# Side-chain choices in a nanobody against a YbjN domain

The target is a YbjN domain-containing protein from Paracoccaceae.

Target sequence: MPAGHTAAETLDAGDPGVVAAVMQGNGYRAELAYEADGQAYIGSATQGLNFEVDFYFCTGGRDCKLMAFLASFTLDEDVPVAMADTWNQEHIFGRAFLGQEPDRIYIDHVVLTEGGLTRENLAYVLSSWNNVIVEFADAIGYR

Starting nanobody sequence: DVQLVESGGGLVQPGGSLRLSCAASESEFTYYSDAWYRQGPGEQRELVAVIFGGGLKFYADSVKGRFTISRDNAKNMVYLLMSNLRPEDTAVYYCNRGRGSPWGQGTQVTVSS

The site lies mostly on the target's strands. It includes aromatic and aliphatic residues (Tyr56, Phe57, Leu66, Leu70, Phe97), acidic residues (Glu35, Glu52, Asp54) and a loop carrying Gln100 and Glu101. Numbering is sequential along each chain and follows no antibody scheme. All structures and outcomes here are computed, and none has been checked by experiment.

Each variant is compared with the parent, the best design up to that point.

## Target-facing residues of the three CDRs

The binder's Tyr31, in CDR1, only grazes target Gly99 and Tyr106. Is Y31P worth making?

Prediction: Not for binding, where no change is expected. Proline makes no lasting contact, suggesting that the tyrosine contributes little. The parent stays.

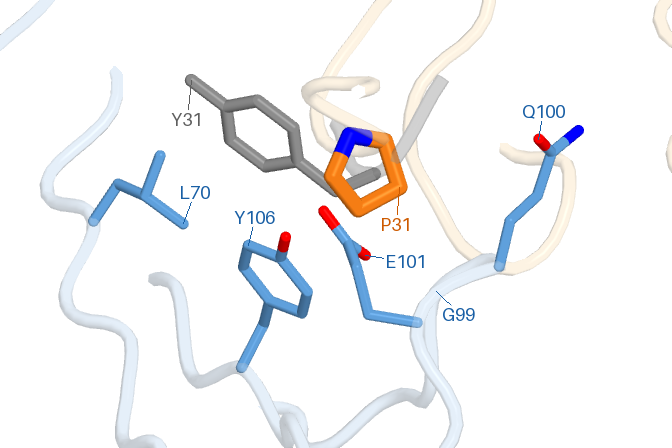
Y31P near target Gly99, Gln100 and Tyr106, with the old side chain gray, the new one orange and target residues blue. Here and below, any dashes link polar atoms that lie close in one sampled model; the text follows the consensus of the predictions, so the two can differ.

In CDR3, the binder's Arg99 lies against target Glu35 and Tyr41 and forms salt bridges with Glu35 and Glu52. Should R99N bind worse than the parent?

Prediction: Yes, it should bind worse, so arginine stays. The variant cannot be placed reliably on the target. Short, neutral asparagine probably lacks both the reach and the charge for these glutamates.

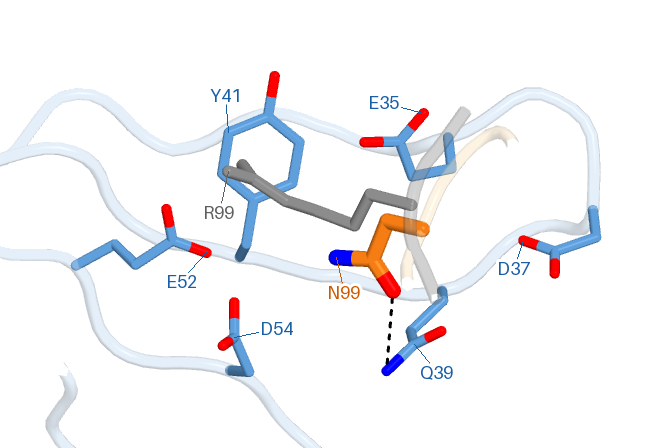
R99N with target Glu35, Tyr41 and Glu52.

The binder's Phe52, in CDR2, rests against target Tyr56. Does F52Y cost any binding?

Prediction: Yes, a loss is predicted, and the variant is dropped. No dependable bound structure emerges, but the added hydroxyl may crowd the site or be buried without a partner.

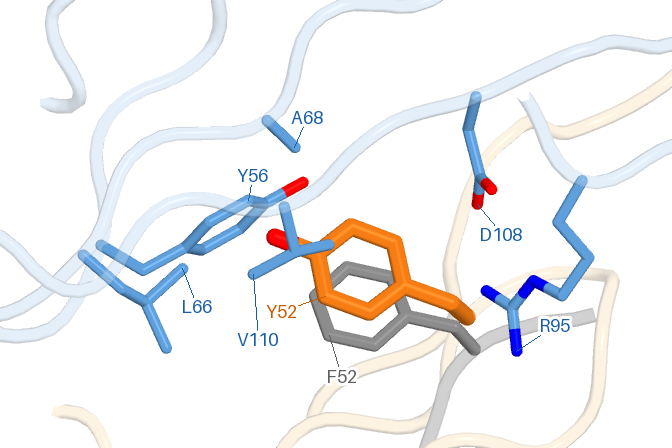
F52Y with target Tyr56, Leu66 and Val110.

## The margins of CDR1 and CDR2

The binder's Thr30, in CDR1, brushes target Gln100. Does T30L tend to improve or spoil binding?

Prediction: It seems to do neither in the model, so threonine stays. Leucine only skims target Glu101 and Tyr106, probably burying too little surface to matter.

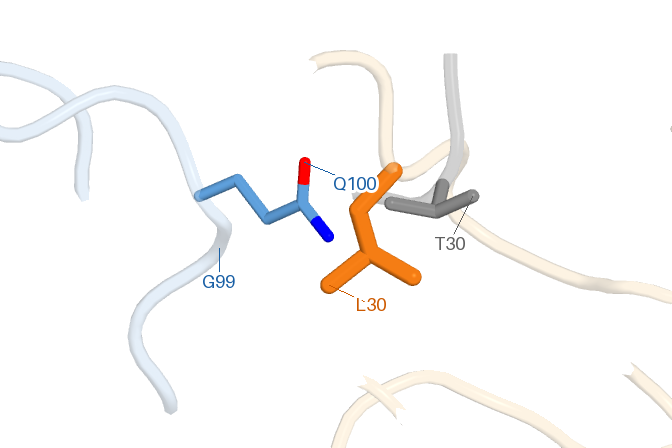
T30L beside target Gly99 and Gln100.

The backbone of the binder's Gly53, in CDR2, hydrogen-bonds to target Arg95. Would G53A be expected to raise or lower binding?

Prediction: Neither; predicted binding is unchanged, and glycine stays. Alanine meets target Phe97 in place of that bond, so the exchange may be roughly even.

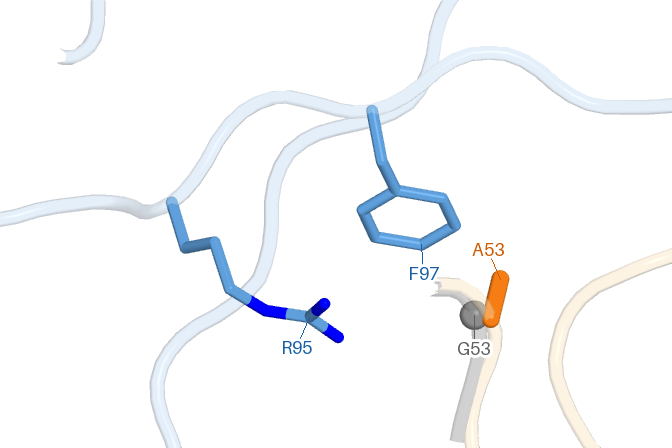
G53A with target Arg95 and Phe97.

Next along CDR2, the binder's Gly54 has only a glancing contact with target Arg95. Is G54E worthwhile?

Prediction: No gain or loss is expected, and the parent stands. Glutamate also just grazes Arg95, forming no salt bridge. The binder's Phe52 and Leu56 gain packing against target Leu66 and Val110, respectively, perhaps offsetting the loss of the Gly53 hydrogen bond.

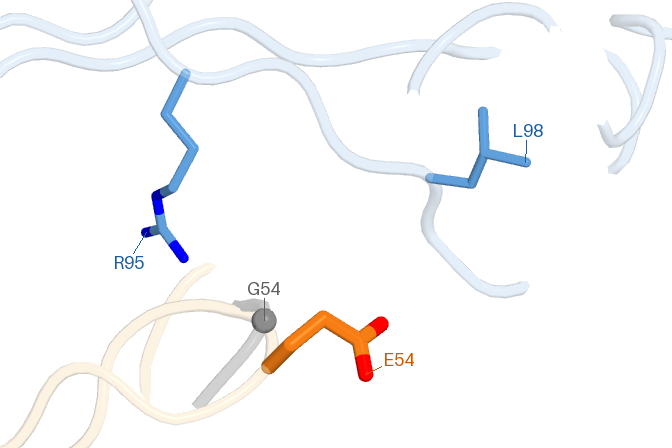
G54E near target Arg95 and Leu98.

The binder's Tyr59, in CDR2, scarcely reaches target Phe57. In deciding what to keep, should we expect Y59V to bind worse?

Prediction: No, it should bind about as well, and the parent is retained. Valine is equally peripheral, suggesting that the ring is dispensable. Elsewhere, binder Thr30 gains a hydrogen bond to target Glu101 and binder Tyr31 meets target Gln100, without evident benefit.

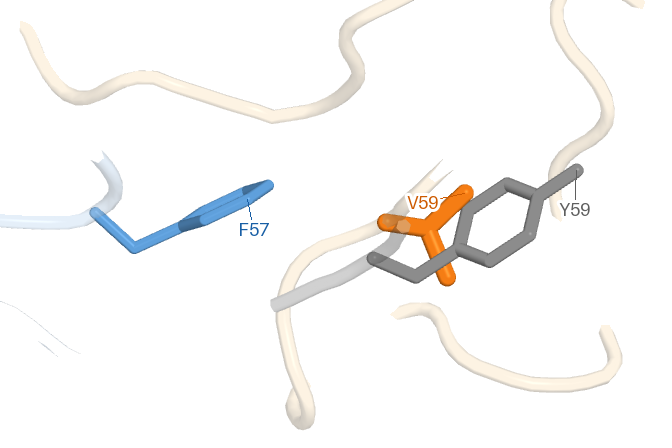
Y59V beside target Phe57.

## CDR1 along the target's loop and strands

The binder's Ser27 lightly contacts target Gln100. Does S27A cost anything?

Prediction: No, modelled binding holds, though the parent stays. Alanine has no persistent target contact, and the serine hydroxyl appears unnecessary.

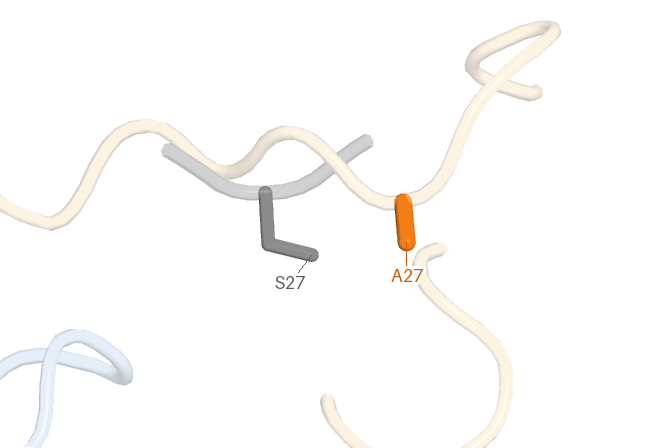
S27A, with the old binder overlaid on the new pose and no target residue near enough to draw.

The binder's Tyr32 nestles against target Ala68, Leu70, Phe97 and Asp108. Does Y32F improve or spoil binding?

Prediction: Neither effect is predicted, so tyrosine stays. Phenylalanine lies against target Leu70 and Tyr106. Binder Phe52 gains contact with target Leu66 and Val110, while binder Gly53 loses its bond to Arg95. The ring appears sufficient without its hydroxyl.

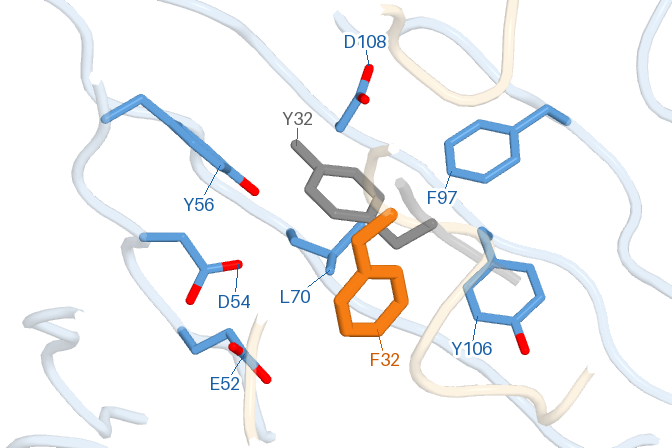
Y32F among target Leu70, Phe97, Tyr106 and Asp108.

The binder's Glu28 just reaches target Glu101. Relative to the parent, would E28I raise or lower binding?

Prediction: It is expected to raise it, and this variant becomes the parent. Isoleucine has no stable target contact, but the binder's framework Trp103 gains a hydrogen bond to target Asp37. Removing a negative charge near an acidic loop may relieve repulsion, although the contacts do not establish this.

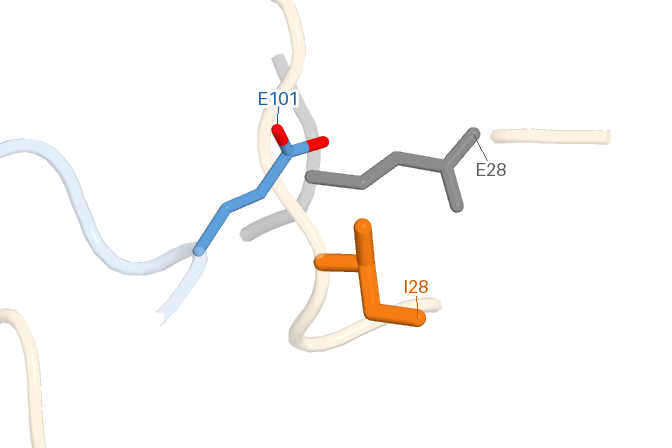
E28I near target Glu101.

In this parent, the binder's Tyr32 hydrogen-bonds to target Asp54 and rests on Leu70. Is Y32S worth making?

Prediction: Probably not; binding is predicted to fall, so tyrosine stays. Serine touches target Leu70 and Phe97, and binder Phe52 gains target Val110. However, binder Gly53 loses its bond to Arg95, and binder Trp103 loses its bond and packing with Asp37. Since phenylalanine is tolerated, the missing ring is the likely problem.

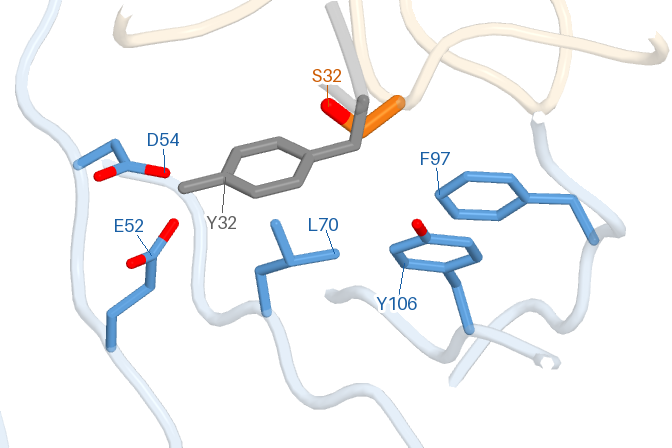
Y32S with target Asp54, Leu70 and Phe97.

## The target's hydrophobic surface and acidic patch

The binder's Phe58, in CDR2, sits against target Phe57, Leu66 and Val110. Should F58P bind worse than the parent?

Prediction: Yes, it should bind far worse, and it is discarded. No reliable complex is obtained. Proline removes a broad hydrophobic surface and may also distort the backbone; this variant cannot separate the two effects.

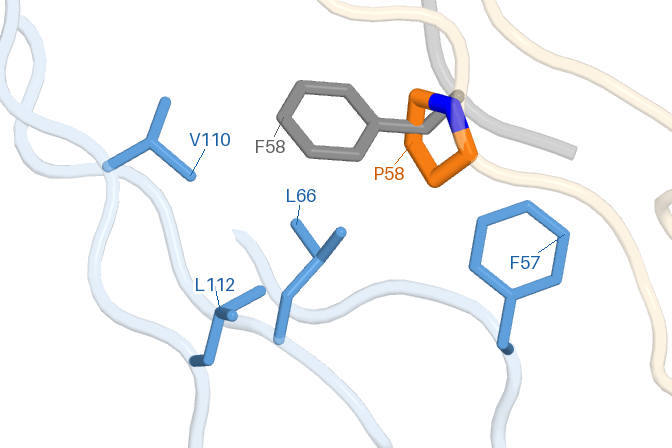
F58P with target Phe57, Leu66, Val110 and Leu112.

Back in CDR1, the binder's Tyr31 skims target Tyr106. Does Y31F cost any binding?

Prediction: No cost is expected, and the parent stands. Phenylalanine grazes target Phe97, Glu101 and Tyr106. Binder Tyr32 gains packing with target Ala68 and Phe97 and a hydrogen bond to Asp108, to no clear advantage. As with proline, position 31 seems peripheral.

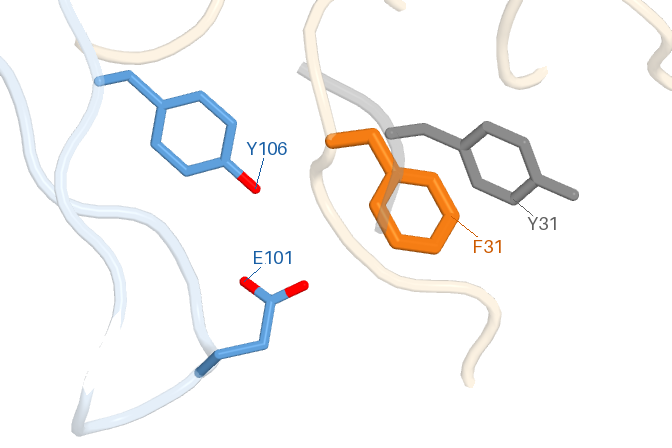
Y31F beside target Glu101 and Tyr106.

The binder's Arg99 now forms salt bridges with target Glu35, Glu52 and Asp54, while lying against Glu35 and Tyr41. Does R99Y tend to improve or spoil binding?

Prediction: It is predicted to spoil it badly, so arginine stays. The variant has no trustworthy placement. A ring might pack with target Tyr41, but it cannot replace the charge pairing.

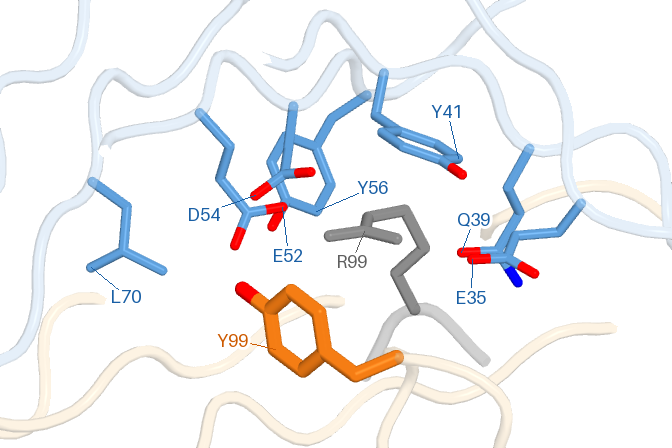
R99Y overlaid on the earlier design's pose, with target Glu35, Tyr41, Glu52 and Asp54.

Would R99L, which puts an aliphatic side chain in place of that same salt-bridging arginine, raise or lower binding?

Prediction: It is expected to lower it sharply, and the parent stays. The bound arrangement is again uncertain. Polar, aromatic and aliphatic replacements all fare worse, which points to a need for positive charge.

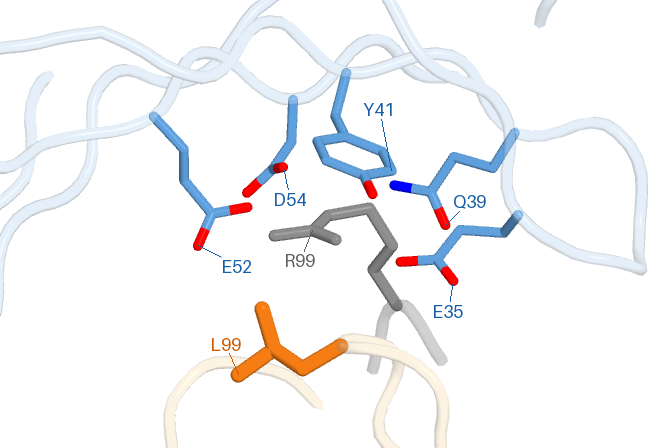
R99L with target Glu35, Tyr41, Glu52 and Asp54.

The binder's Phe52 still rests against target Tyr56. Is F52L worth making?

Prediction: Probably, yes. A gain in binding is predicted, and this variant becomes the parent. Leucine keeps the same partner, so the contacts alone do not explain the gain. Given the loss with tyrosine, a smaller nonpolar side chain may fit this space better.

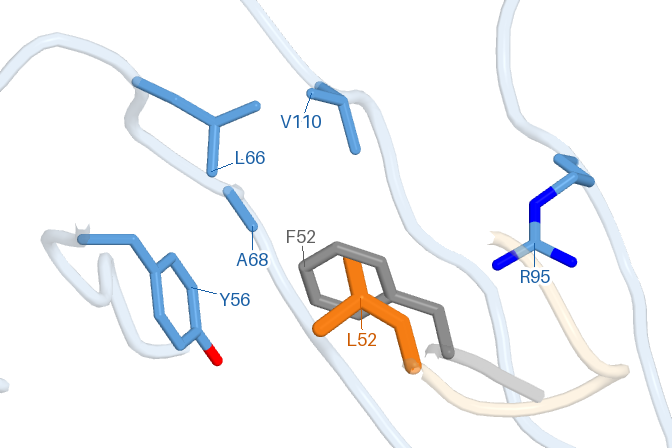
F52L with target Tyr56, Leu66 and Val110.

## The target's stretch from Arg95 to Glu101

The binder's Phe29, in CDR1, makes only light contact with target Gln100 and Glu101. Should F29Y bind worse than the parent?

Prediction: No, it is expected to bind better, and it becomes the parent. Tyrosine settles against both residues. Its hydroxyl plausibly makes the ring a better match for this polar loop, though no hydrogen bond is seen.

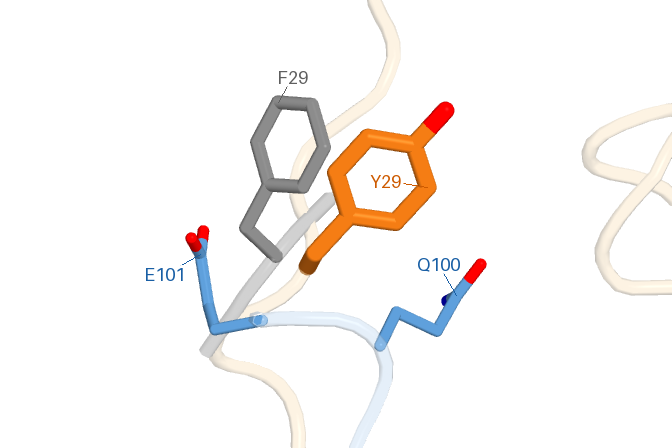
F29Y beside target Gln100 and Glu101.

The binder's Gly54 now brushes target Arg95 and Phe97. Does G54S cost any binding?

Prediction: Yes, a large loss is predicted, so glycine stays. Serine packs against both residues, hydrogen-bonds to target Asp108 and makes a backbone bond to Arg95. However, binder Gly53 and Trp103 lose their hydrogen bonds, and binder Asp61 comes close to the like-charged target Glu114. These shifts may outweigh the local gains, but they do not clearly explain so large a loss. Glutamate is tolerated here in an earlier parent, so a strict need for glycine is unlikely.

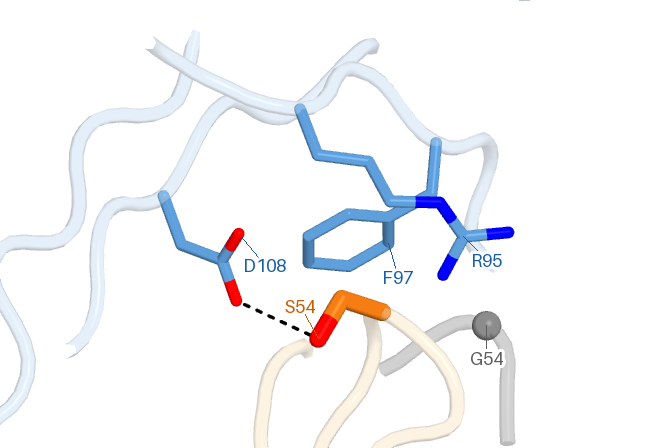
G54S with target Arg95, Phe97 and Asp108.

## The interface as a whole

The best design carries E28I/F29Y/F52L. It is predicted to bind far better than the starting nanobody, and its interface is modelled with confidence.

Final sequence: DVQLVESGGGLVQPGGSLRLSCAASESIYTYYSDAWYRQGPGEQRELVAVILGGGLKFYADSVKGRFTISRDNAKNMVYLLMSNLRPEDTAVYYCNRGRGSPWGQGTQVTVSS

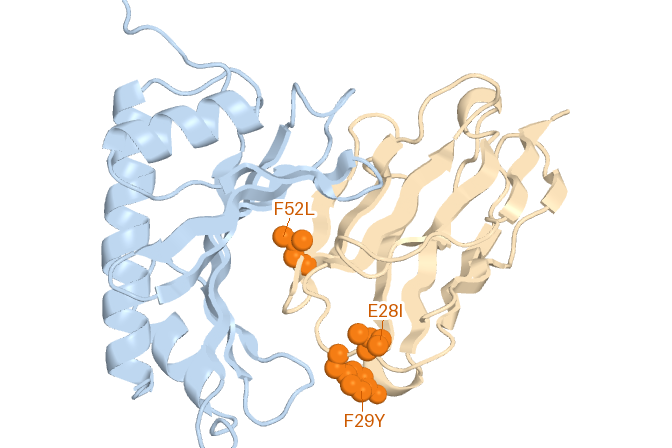
The final complex, with the target pale blue, the binder pale orange and side chains that differ from the start as orange spheres.

The predictions favor a binder that pairs with the acidic patch and covers the hydrophobic surface. Binder Arg99 supplies the long, positive side chain for target Glu35, Glu52 and Asp54. Binder Phe58 covers target Phe57, Leu66 and Val110, while an aromatic ring at binder position 32 covers target Leu70. The binder's Leu47, Val50, Ala60 and Trp103 also make contacts, though no variant tests them.

Among the side chains tried on the binder, the predictions prefer leucine at 52 against target Tyr56, tyrosine at 29 against the polar loop, and isoleucine over glutamate at 28. Positions 27, 30, 31, 53 and 59 tolerate the substitutions tried without benefit. The predictions argue against a neutral residue at 99, proline at 58, tyrosine at 52, and serine at 32 or 54, even where the new side chain adds local contacts.